# Fitting a minibinder to the helices of an ABM domain protein

A methionine sits on one helix of an ABM domain-containing protein from an Acidimicrobiaceae bacterium, a flexible, greasy side chain in a neighborhood rich in acids. That helix and a nearby one form the target site for a 63-residue minibinder.

The target sequence is: MRFIQIIESEGDATQELADVQGYAEMARGDDTVKVERVTVCSDRNRPGVVVSIAEFASWESAKQNDEHEITQEASEAAPDGTTYRDLDVHGVVEIGD

The binder starts as: QSIIERITAAVVAKFFYLVDQGAPRDLRRIYFKADLRLRKEQHNPEKVVEILEELEEESKPFN

Predicted starting complex, target first:
């Protein structure tokens, strides 16, 4: 079952995107980094709120990813008040095709 | 744009330059870590100076 973590923090979406791009570069070629995609968004209704959507093949792979050194470094740098929602994906329905 | 935001942007730009040049992973990680620390400590100028001094020192072996 696929897994999504929604990460909400104070910040700037452009700066957060650059950090995620850096994370991706550090992860390149490292099979022990399990995150498959990160979507970085600004919240239209709450200025200064960044919402990142991290996708994994499973909850277990997300837990393995949490143990990685570069993930730990990024997590330690997270602003105070950062929140996380852990979501099991039951399916995806495409609309408009 | 504050002076610390400009400093952080410069560290990020250097990180991606190092990636493009094929720099050693350890050097790239030093700059990645510095960026994260600068954003975390952006409200503390003494800590920002410390981070930049540590960045300079850690990067010296790669000159």
């Amino acid at each position: 079952m696929r897994f999504i973590q929604i990460i909400e923090s104070e910040g700037d979406a452009t700066q957060e995107l650059a950090d995620v791009q850096g994370y991706a570069e550090m992860a390149r070629g490292d099979d022990t980094v399990k995150v498959e995609r990160v979507t970085v968004c600004s919240d239209r209704n709450r200025p200064g709120v960044v919402v990142s959507i991290a996708e994994f093949a499973s909850w277990e792979s997300a837990k393995q990813n949490d143990e990685h050194e570069i993930t730990q470094e990024a997590s330690e740098a997270a602003p105070d008040g950062t929140t996380y929602r852990d979501l099991d994906v039951h399916g995806v329905v495409e609309i408009g095709d | 744009q504050s002076i610390i935001e400009r400093i952080t942007a410069a560290v990020v730009a250097k990180f991606f330059y190092l990636v493009d040049q094929g720099a050693p992973r350890d050097l790239r990680r030093i700059y990645f870590k510095a960026d994260l620390r600068l954003r975390k400590e952006q409200h503390n100028p003494e800590k920002v100076v410390e981070i930049l001094e540590e960045l300079e020192e850690e990067s010296k072996p790669f000159n």

In the starting model, the binder's first helix lays Phe15, Phe16 and Val19 against the target stretch from Gln21 to that methionine, Met26. Its second helix reaches Met26 with Arg25, Arg29 and Phe32, and also meets the target helix carrying Glu69 and Glu73.

At each step, a script applies one or more edits to the best design so far. All structures and shifts in binding described here come from computation, and none has been checked by experiment.

## The second helix around the target's Met26

What does tyrosine in place of Arg25 do for the binder? Predicted binding is about the same. The arginine rests against the target's Met26 and hydrogen-bonds to its backbone. The tyrosine keeps the packing but bonds to the target's Glu69 instead, while binder Arg28 comes into contact with Met26. This looks like an even trade, and the edit is not kept.

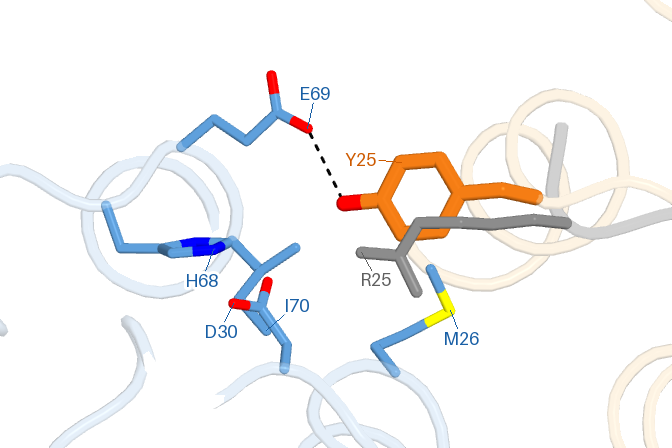
Tyrosine (orange) in place of binder Arg25 (gray), with target residues including Met26 and Glu69 in blue. Here and below, any dashes link polar atoms that lie close in one sampled model; a bond that most other predictions lack is treated as absent in the text.

How about tyrosine in place of Arg29? Computed binding goes up sharply. The arginine touches the target's Met26 and forms salt bridges with Glu69 and Glu73. The tyrosine gives up those bridges, lies against Met26, Glu69, Ile70 and Glu73, and hydrogen-bonds to Glu73. A broad ring with a polar tip probably suits this mix of nonpolar surface and acids. The edit is carried forward.

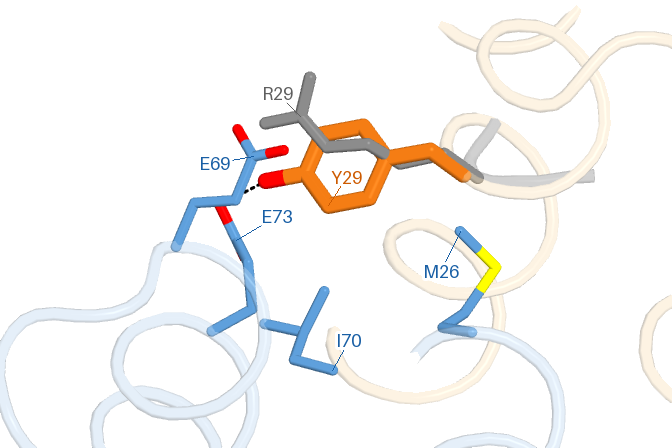
Tyrosine in place of Arg29, beside the target's Met26, Glu69, Ile70 and Glu73.

What comes of combining tyrosine in place of Arg25, arginine in place of Lys33 and histidine in place of Lys40? The set is computed to be favorable. Tyr25 again bonds to the target's Glu69, and binder Arg28 again meets Met26. Arg33 touches the target's Glu73 as the lysine did. His40 trades the lysine's bonds to the target's Asp80 and Ala78 for a hydrogen bond to the Ala77 backbone. No single edit can take the credit, and all three are kept.

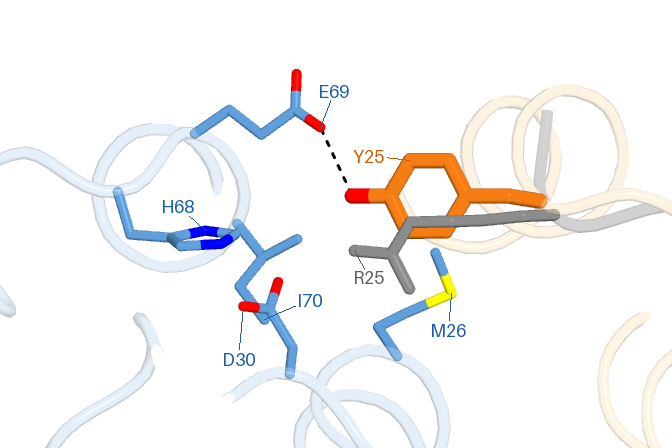
Tyrosine in place of Arg25, near the target's Met26, His68, Glu69 and Ile70.

How does the binder fare with lysine in place of Tyr29? Predicted binding is much weaker. Lysine still reaches the target's Met26 and Ile70 and makes a salt bridge with Glu69, but it loses the packing and hydrogen bond at Glu73. Charge pairing seems a poor substitute for the ring, so Tyr29 stays.

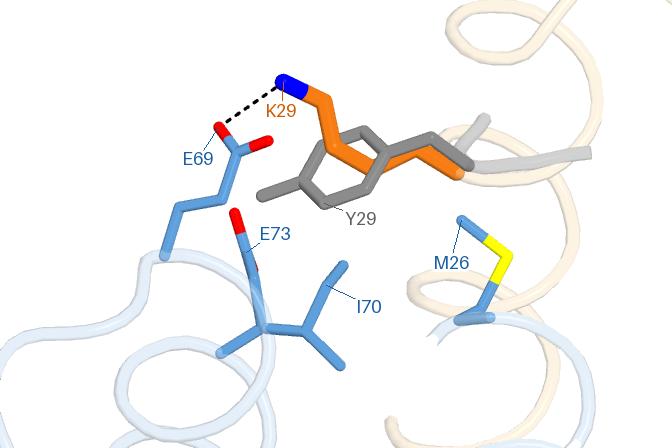
Lysine in place of Tyr29, with the target's Met26, Glu69, Ile70 and Glu73.

## Both helices across the face of the site

What follows from methionine in place of Phe16, lysine in place of Arg33 and asparagine in place of Asp35? Computed binding goes down. Phe16 covers the target's Gln21, Gly22 and Glu25, whereas the methionine finds no lasting contact. Lys33 still touches the target's Glu73, and Asn35 removes a negative charge from beside the target's Asp19. The missing ring is the likeliest cost, though this step does not isolate it. The set is dropped.

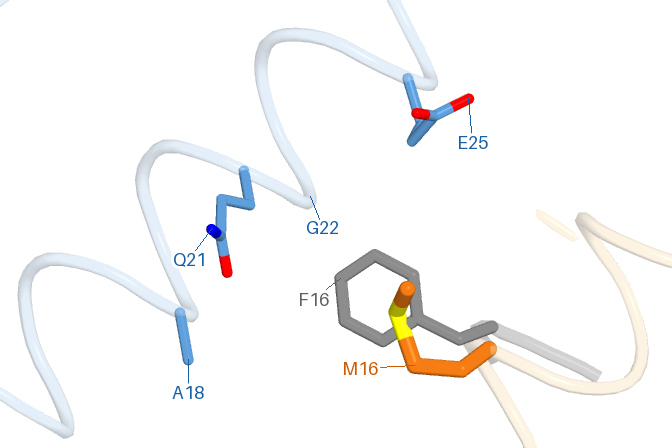
Methionine in place of Phe16, facing the target's Ala18, Gln21, Gly22 and Glu25.

What if the binder takes asparagine in place of Phe15, methionine in place of Tyr25 and asparagine in place of Phe32? This is expected to reduce affinity greatly. All three original rings touch the target's Met26, and both phenylalanines also lie over Gly22, whose lack of a side chain lets a ring come close. The variant cannot be placed reliably on the target, plausibly because so much nonpolar surface is gone, and it is discarded.

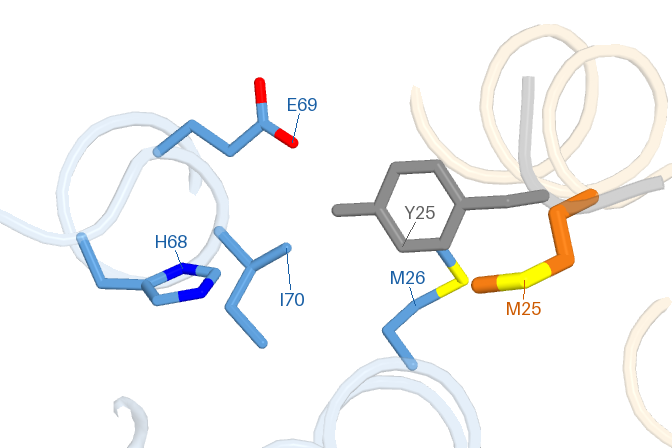
Methionine in place of Tyr25, laid onto the earlier design's pose near the target's Met26 and Glu69.

Does serine in place of Arg28 make a difference? It is computed to be strongly unfavorable. The arginine touches only Met26 on the target, yet the serine variant has no dependable bound arrangement. That modest contact does not explain so large a loss. Arg28 remains.

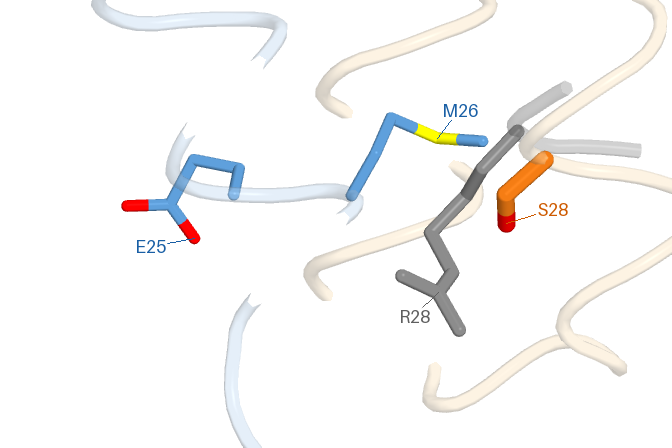
Serine in place of Arg28, next to the target's Glu25 and Met26.

Where do glutamate in place of Tyr29, tyrosine in place of Phe32 and lysine in place of Arg39 lead? Predicted binding is far weaker. The binder's position becomes uncertain, so only the old contacts offer clues. Glu29 would face the target's acidic Glu69 and Glu73, Tyr32 would add a hydroxyl near its Tyr23, Met26 and Ile70, and Lys39 might not reproduce the arginine's salt bridges to its Glu16 and Asp19. Any of these could contribute, and none is kept.

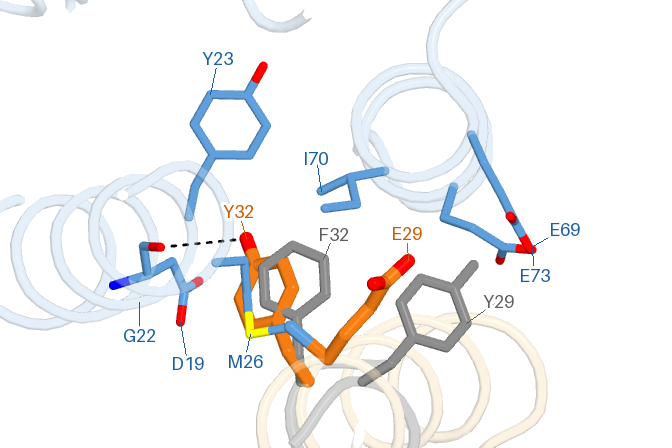
Tyrosine in place of Phe32 and glutamate in place of Tyr29, among target residues including Tyr23, Met26, Glu69 and Glu73.

And glutamine in place of Phe15, aspartate in place of Val19 and isoleucine in place of Leu36? Computed binding drops steeply. Phe15 and Val19 both lean on the target's Glu25, which an aspartate could repel. Leu36 sits against the target's Asp19, Glu73 and Ala74, where different branching might fit less well. With no trustworthy model of the complex, these remain guesses. The best design so far stands.

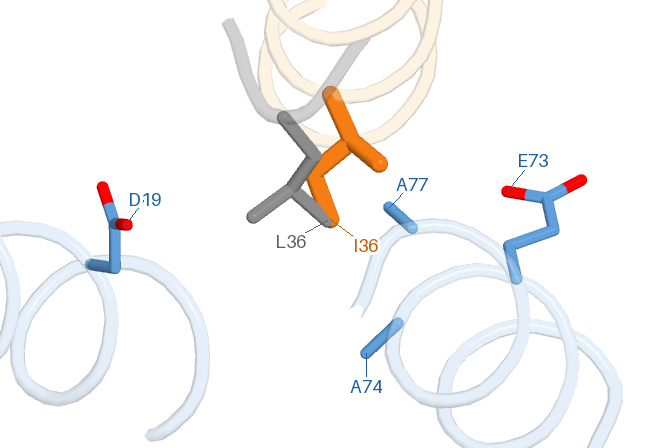
Isoleucine in place of Leu36, with the target's Asp19, Glu73, Ala74 and Ala77.

What is the effect of lysine in place of Phe16? The edit is expected to reduce affinity by a wide margin. A lysine could in principle pair with the target's Glu25, but no convincing binding position emerges. The flat phenylalanine face over the target's Gln21, Gly22 and Glu25 seems to matter more than an opposite charge, and it is retained.

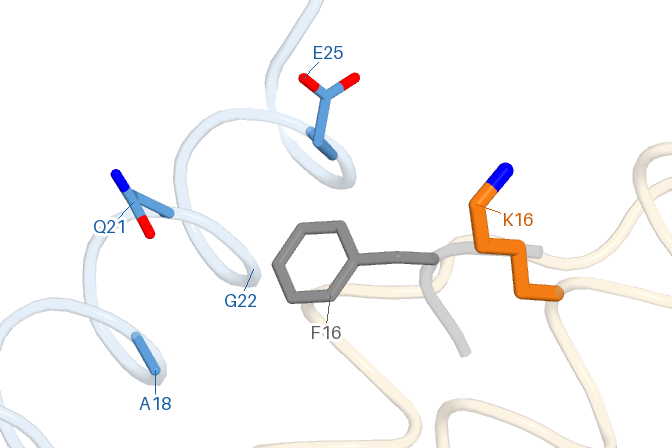
Lysine in place of Phe16, overlaid on the earlier design's pose by the target's Gln21, Gly22 and Glu25.

## The second helix and the target's acidic patches

What happens with arginine in place of Tyr29, restoring the starting residue? Computed binding goes down a long way. The salt bridges to the target's Glu69 and Glu73 return, but this arginine misses Met26. As with lysine, matching the charge apparently cannot make up for the ring, so the tyrosine is kept.

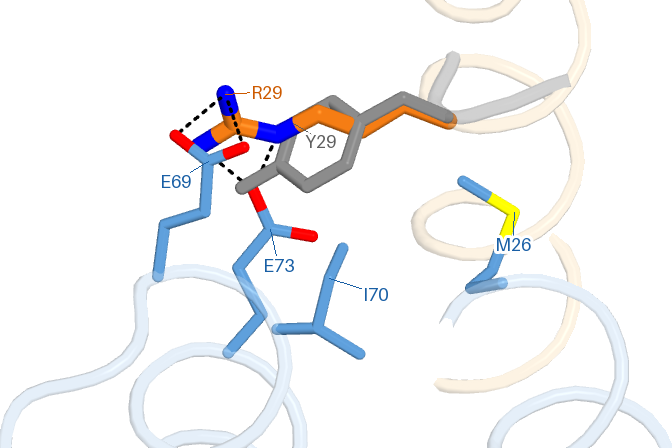
Arginine in place of Tyr29, alongside the target's Met26, Glu69, Ile70 and Glu73.

How do methionine in place of Asp35 and asparagine in place of Arg39 turn out? Together they are expected to enhance affinity. Asp35 sits close to the like-charged Asp19 of the target, while the neutral methionine settles against Ala18. Asn39 swaps the arginine's salt bridges with the target's Glu16 and Asp19 for hydrogen bonds. Elsewhere, binder Arg33 gains a salt bridge to the target's Glu73, and His40 shifts from the target's Ala77 to Pro79. Less repulsion and new packing may explain the gain, though the two edits cannot be separated. Both join the best design so far.

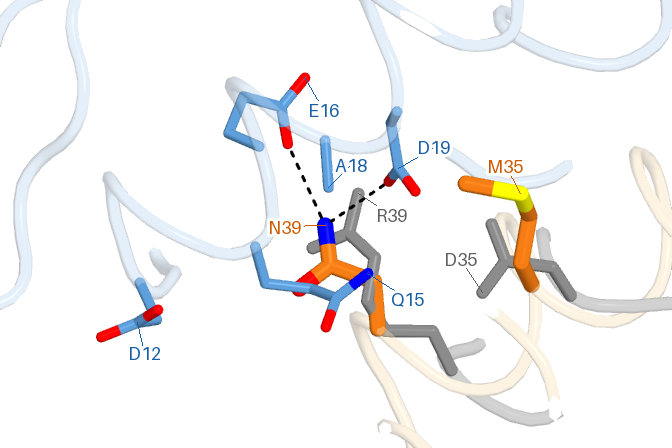
Asparagine in place of Arg39 and methionine in place of Asp35, near the target's Gln15, Glu16, Ala18 and Asp19.

What about leucine in place of Tyr29? Predicted binding is weaker. Leucine holds on to the target's Met26 and Glu69 but reaches neither Ile70 nor Glu73, and its side chain cannot hydrogen-bond. Being nonpolar is apparently only part of the job here, and the edit is set aside.

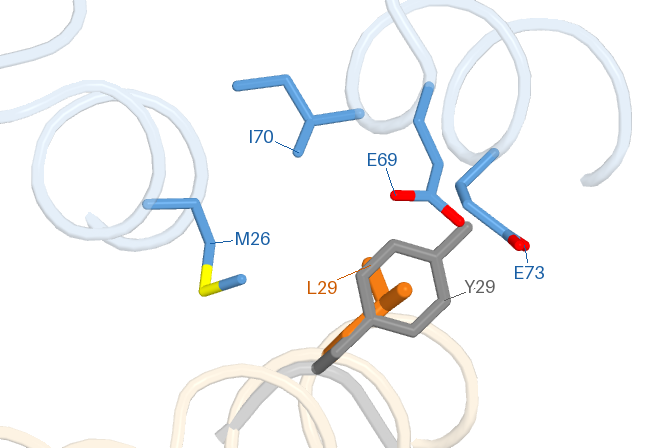
Leucine in place of Tyr29, shown with the target's Met26, Glu69, Ile70 and Glu73.

## The first helix and its neighbors

How does glutamine in place of Phe16 compare? It is computed to be highly unfavorable. Where the ring spans the target's Gln21, Gly22 and Glu25, glutamine only grazes Glu25, and the salt bridge from binder Arg33 to target Glu73 also disappears. This single edit suggests that the ring's packing is important. Phe16 stays.

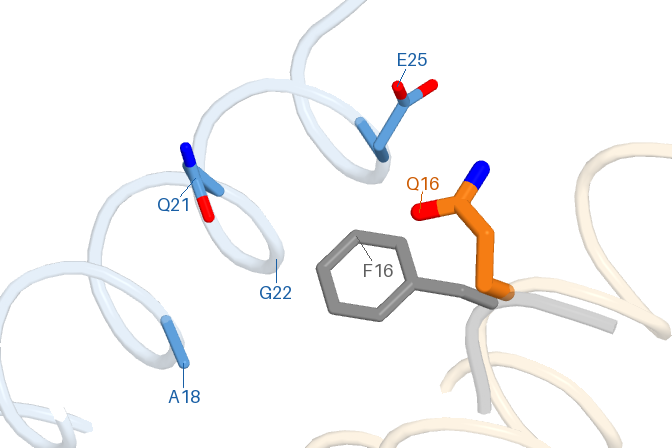
Glutamine in place of Phe16, opposite the target's Ala18, Gln21, Gly22 and Glu25.

What if glutamine in place of Phe16 comes with arginine in place of Val12 and glutamate in place of Asp20? Computed binding goes down. Val12 only brushes the target, whereas Arg12 hydrogen-bonds to its Gln15, rests on Ala18 and forms a salt bridge with Asp19. Binder Gln16 makes no lasting contact, nor does either residue at position 20, and Met35 loses touch with the target's Ala18. The loss is milder than with glutamine alone, so the arginine may partly compensate, but the set is not adopted.

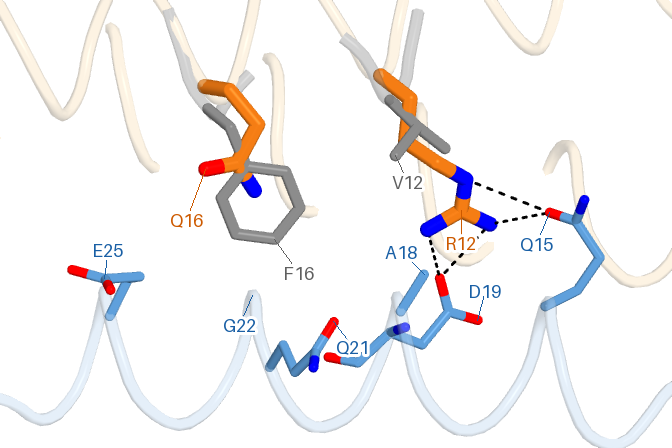
Arginine in place of Val12 and glutamine in place of Phe16, with target residues including Gln15, Asp19, Gly22 and Glu25.

What do leucine in place of Phe15 and proline in place of Leu36 bring? Predicted binding is much weaker. Phe15 lies on the target's Gly22, Glu25 and Met26, and Leu36 on its Asp19, Glu73 and Ala74, but the variant's placement is too uncertain to show new contacts. Leucine offers less surface than a ring, and proline tends to disrupt a helix, so either could be responsible. Neither is kept.

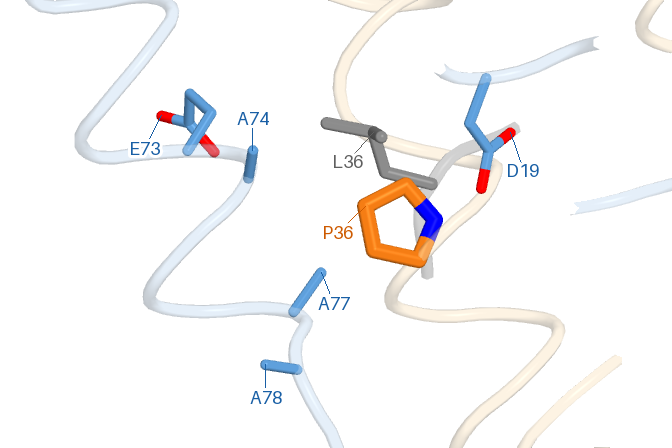
Proline in place of Leu36, set onto the earlier design's pose near the target's Asp19, Glu73, Ala74 and Ala77.

## The whole interface

The best design overall carries six edits: Tyr25, Tyr29, Arg33, Met35, Asn39 and His40. Its predicted binding is far stronger than that of the starting design, and its interface is modelled with confidence.

Its sequence is: QSIIERITAAVVAKFFYLVDQGAPYDLRYIYFRAMLRLNHEQHNPEKVVEILEELEEESKPFN

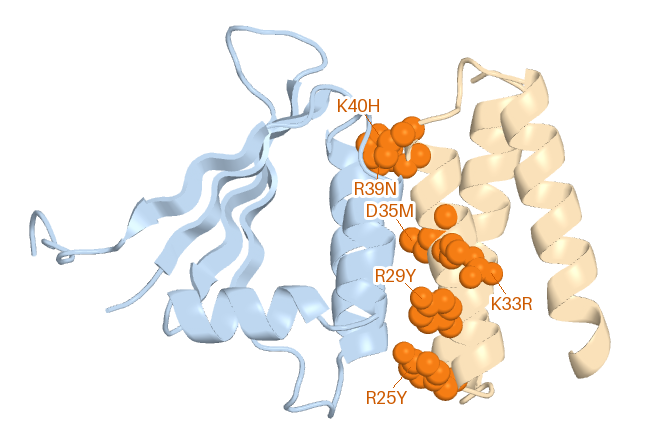
The final complex, with the target in pale blue, the binder in pale orange and the side chains that differ from the start as orange spheres.

For all the acids at this site, the predictions favor a binder that covers the target's Gly22, Met26 and Ile70 with aromatic rings. The clearest cases are binder position 29, where tyrosine combines broad packing with a hydrogen bond, and position 16, where phenylalanine outdoes lysine and glutamine. Arg28 is also favored over serine, for reasons the contacts leave unclear. Phe15, Phe32 and Leu36 look worth preserving, although they are only ever changed alongside other residues.

Around that core, the predictions favor two groups of binder residues, each supported only as a set. One is Tyr25 and Arg33, facing the target's Glu69 and Glu73, together with His40. The other is a nonpolar Met35 by the target's Ala18, with a hydrogen-bonding Asn39 by its Glu16 and Asp19. The predictions disfavor trading the rings at positions 16 and 29 for flexible polar or charged side chains, even where a salt bridge is on offer. More tentatively, they argue against setting acids beside the target's acids or putting proline in the second helix.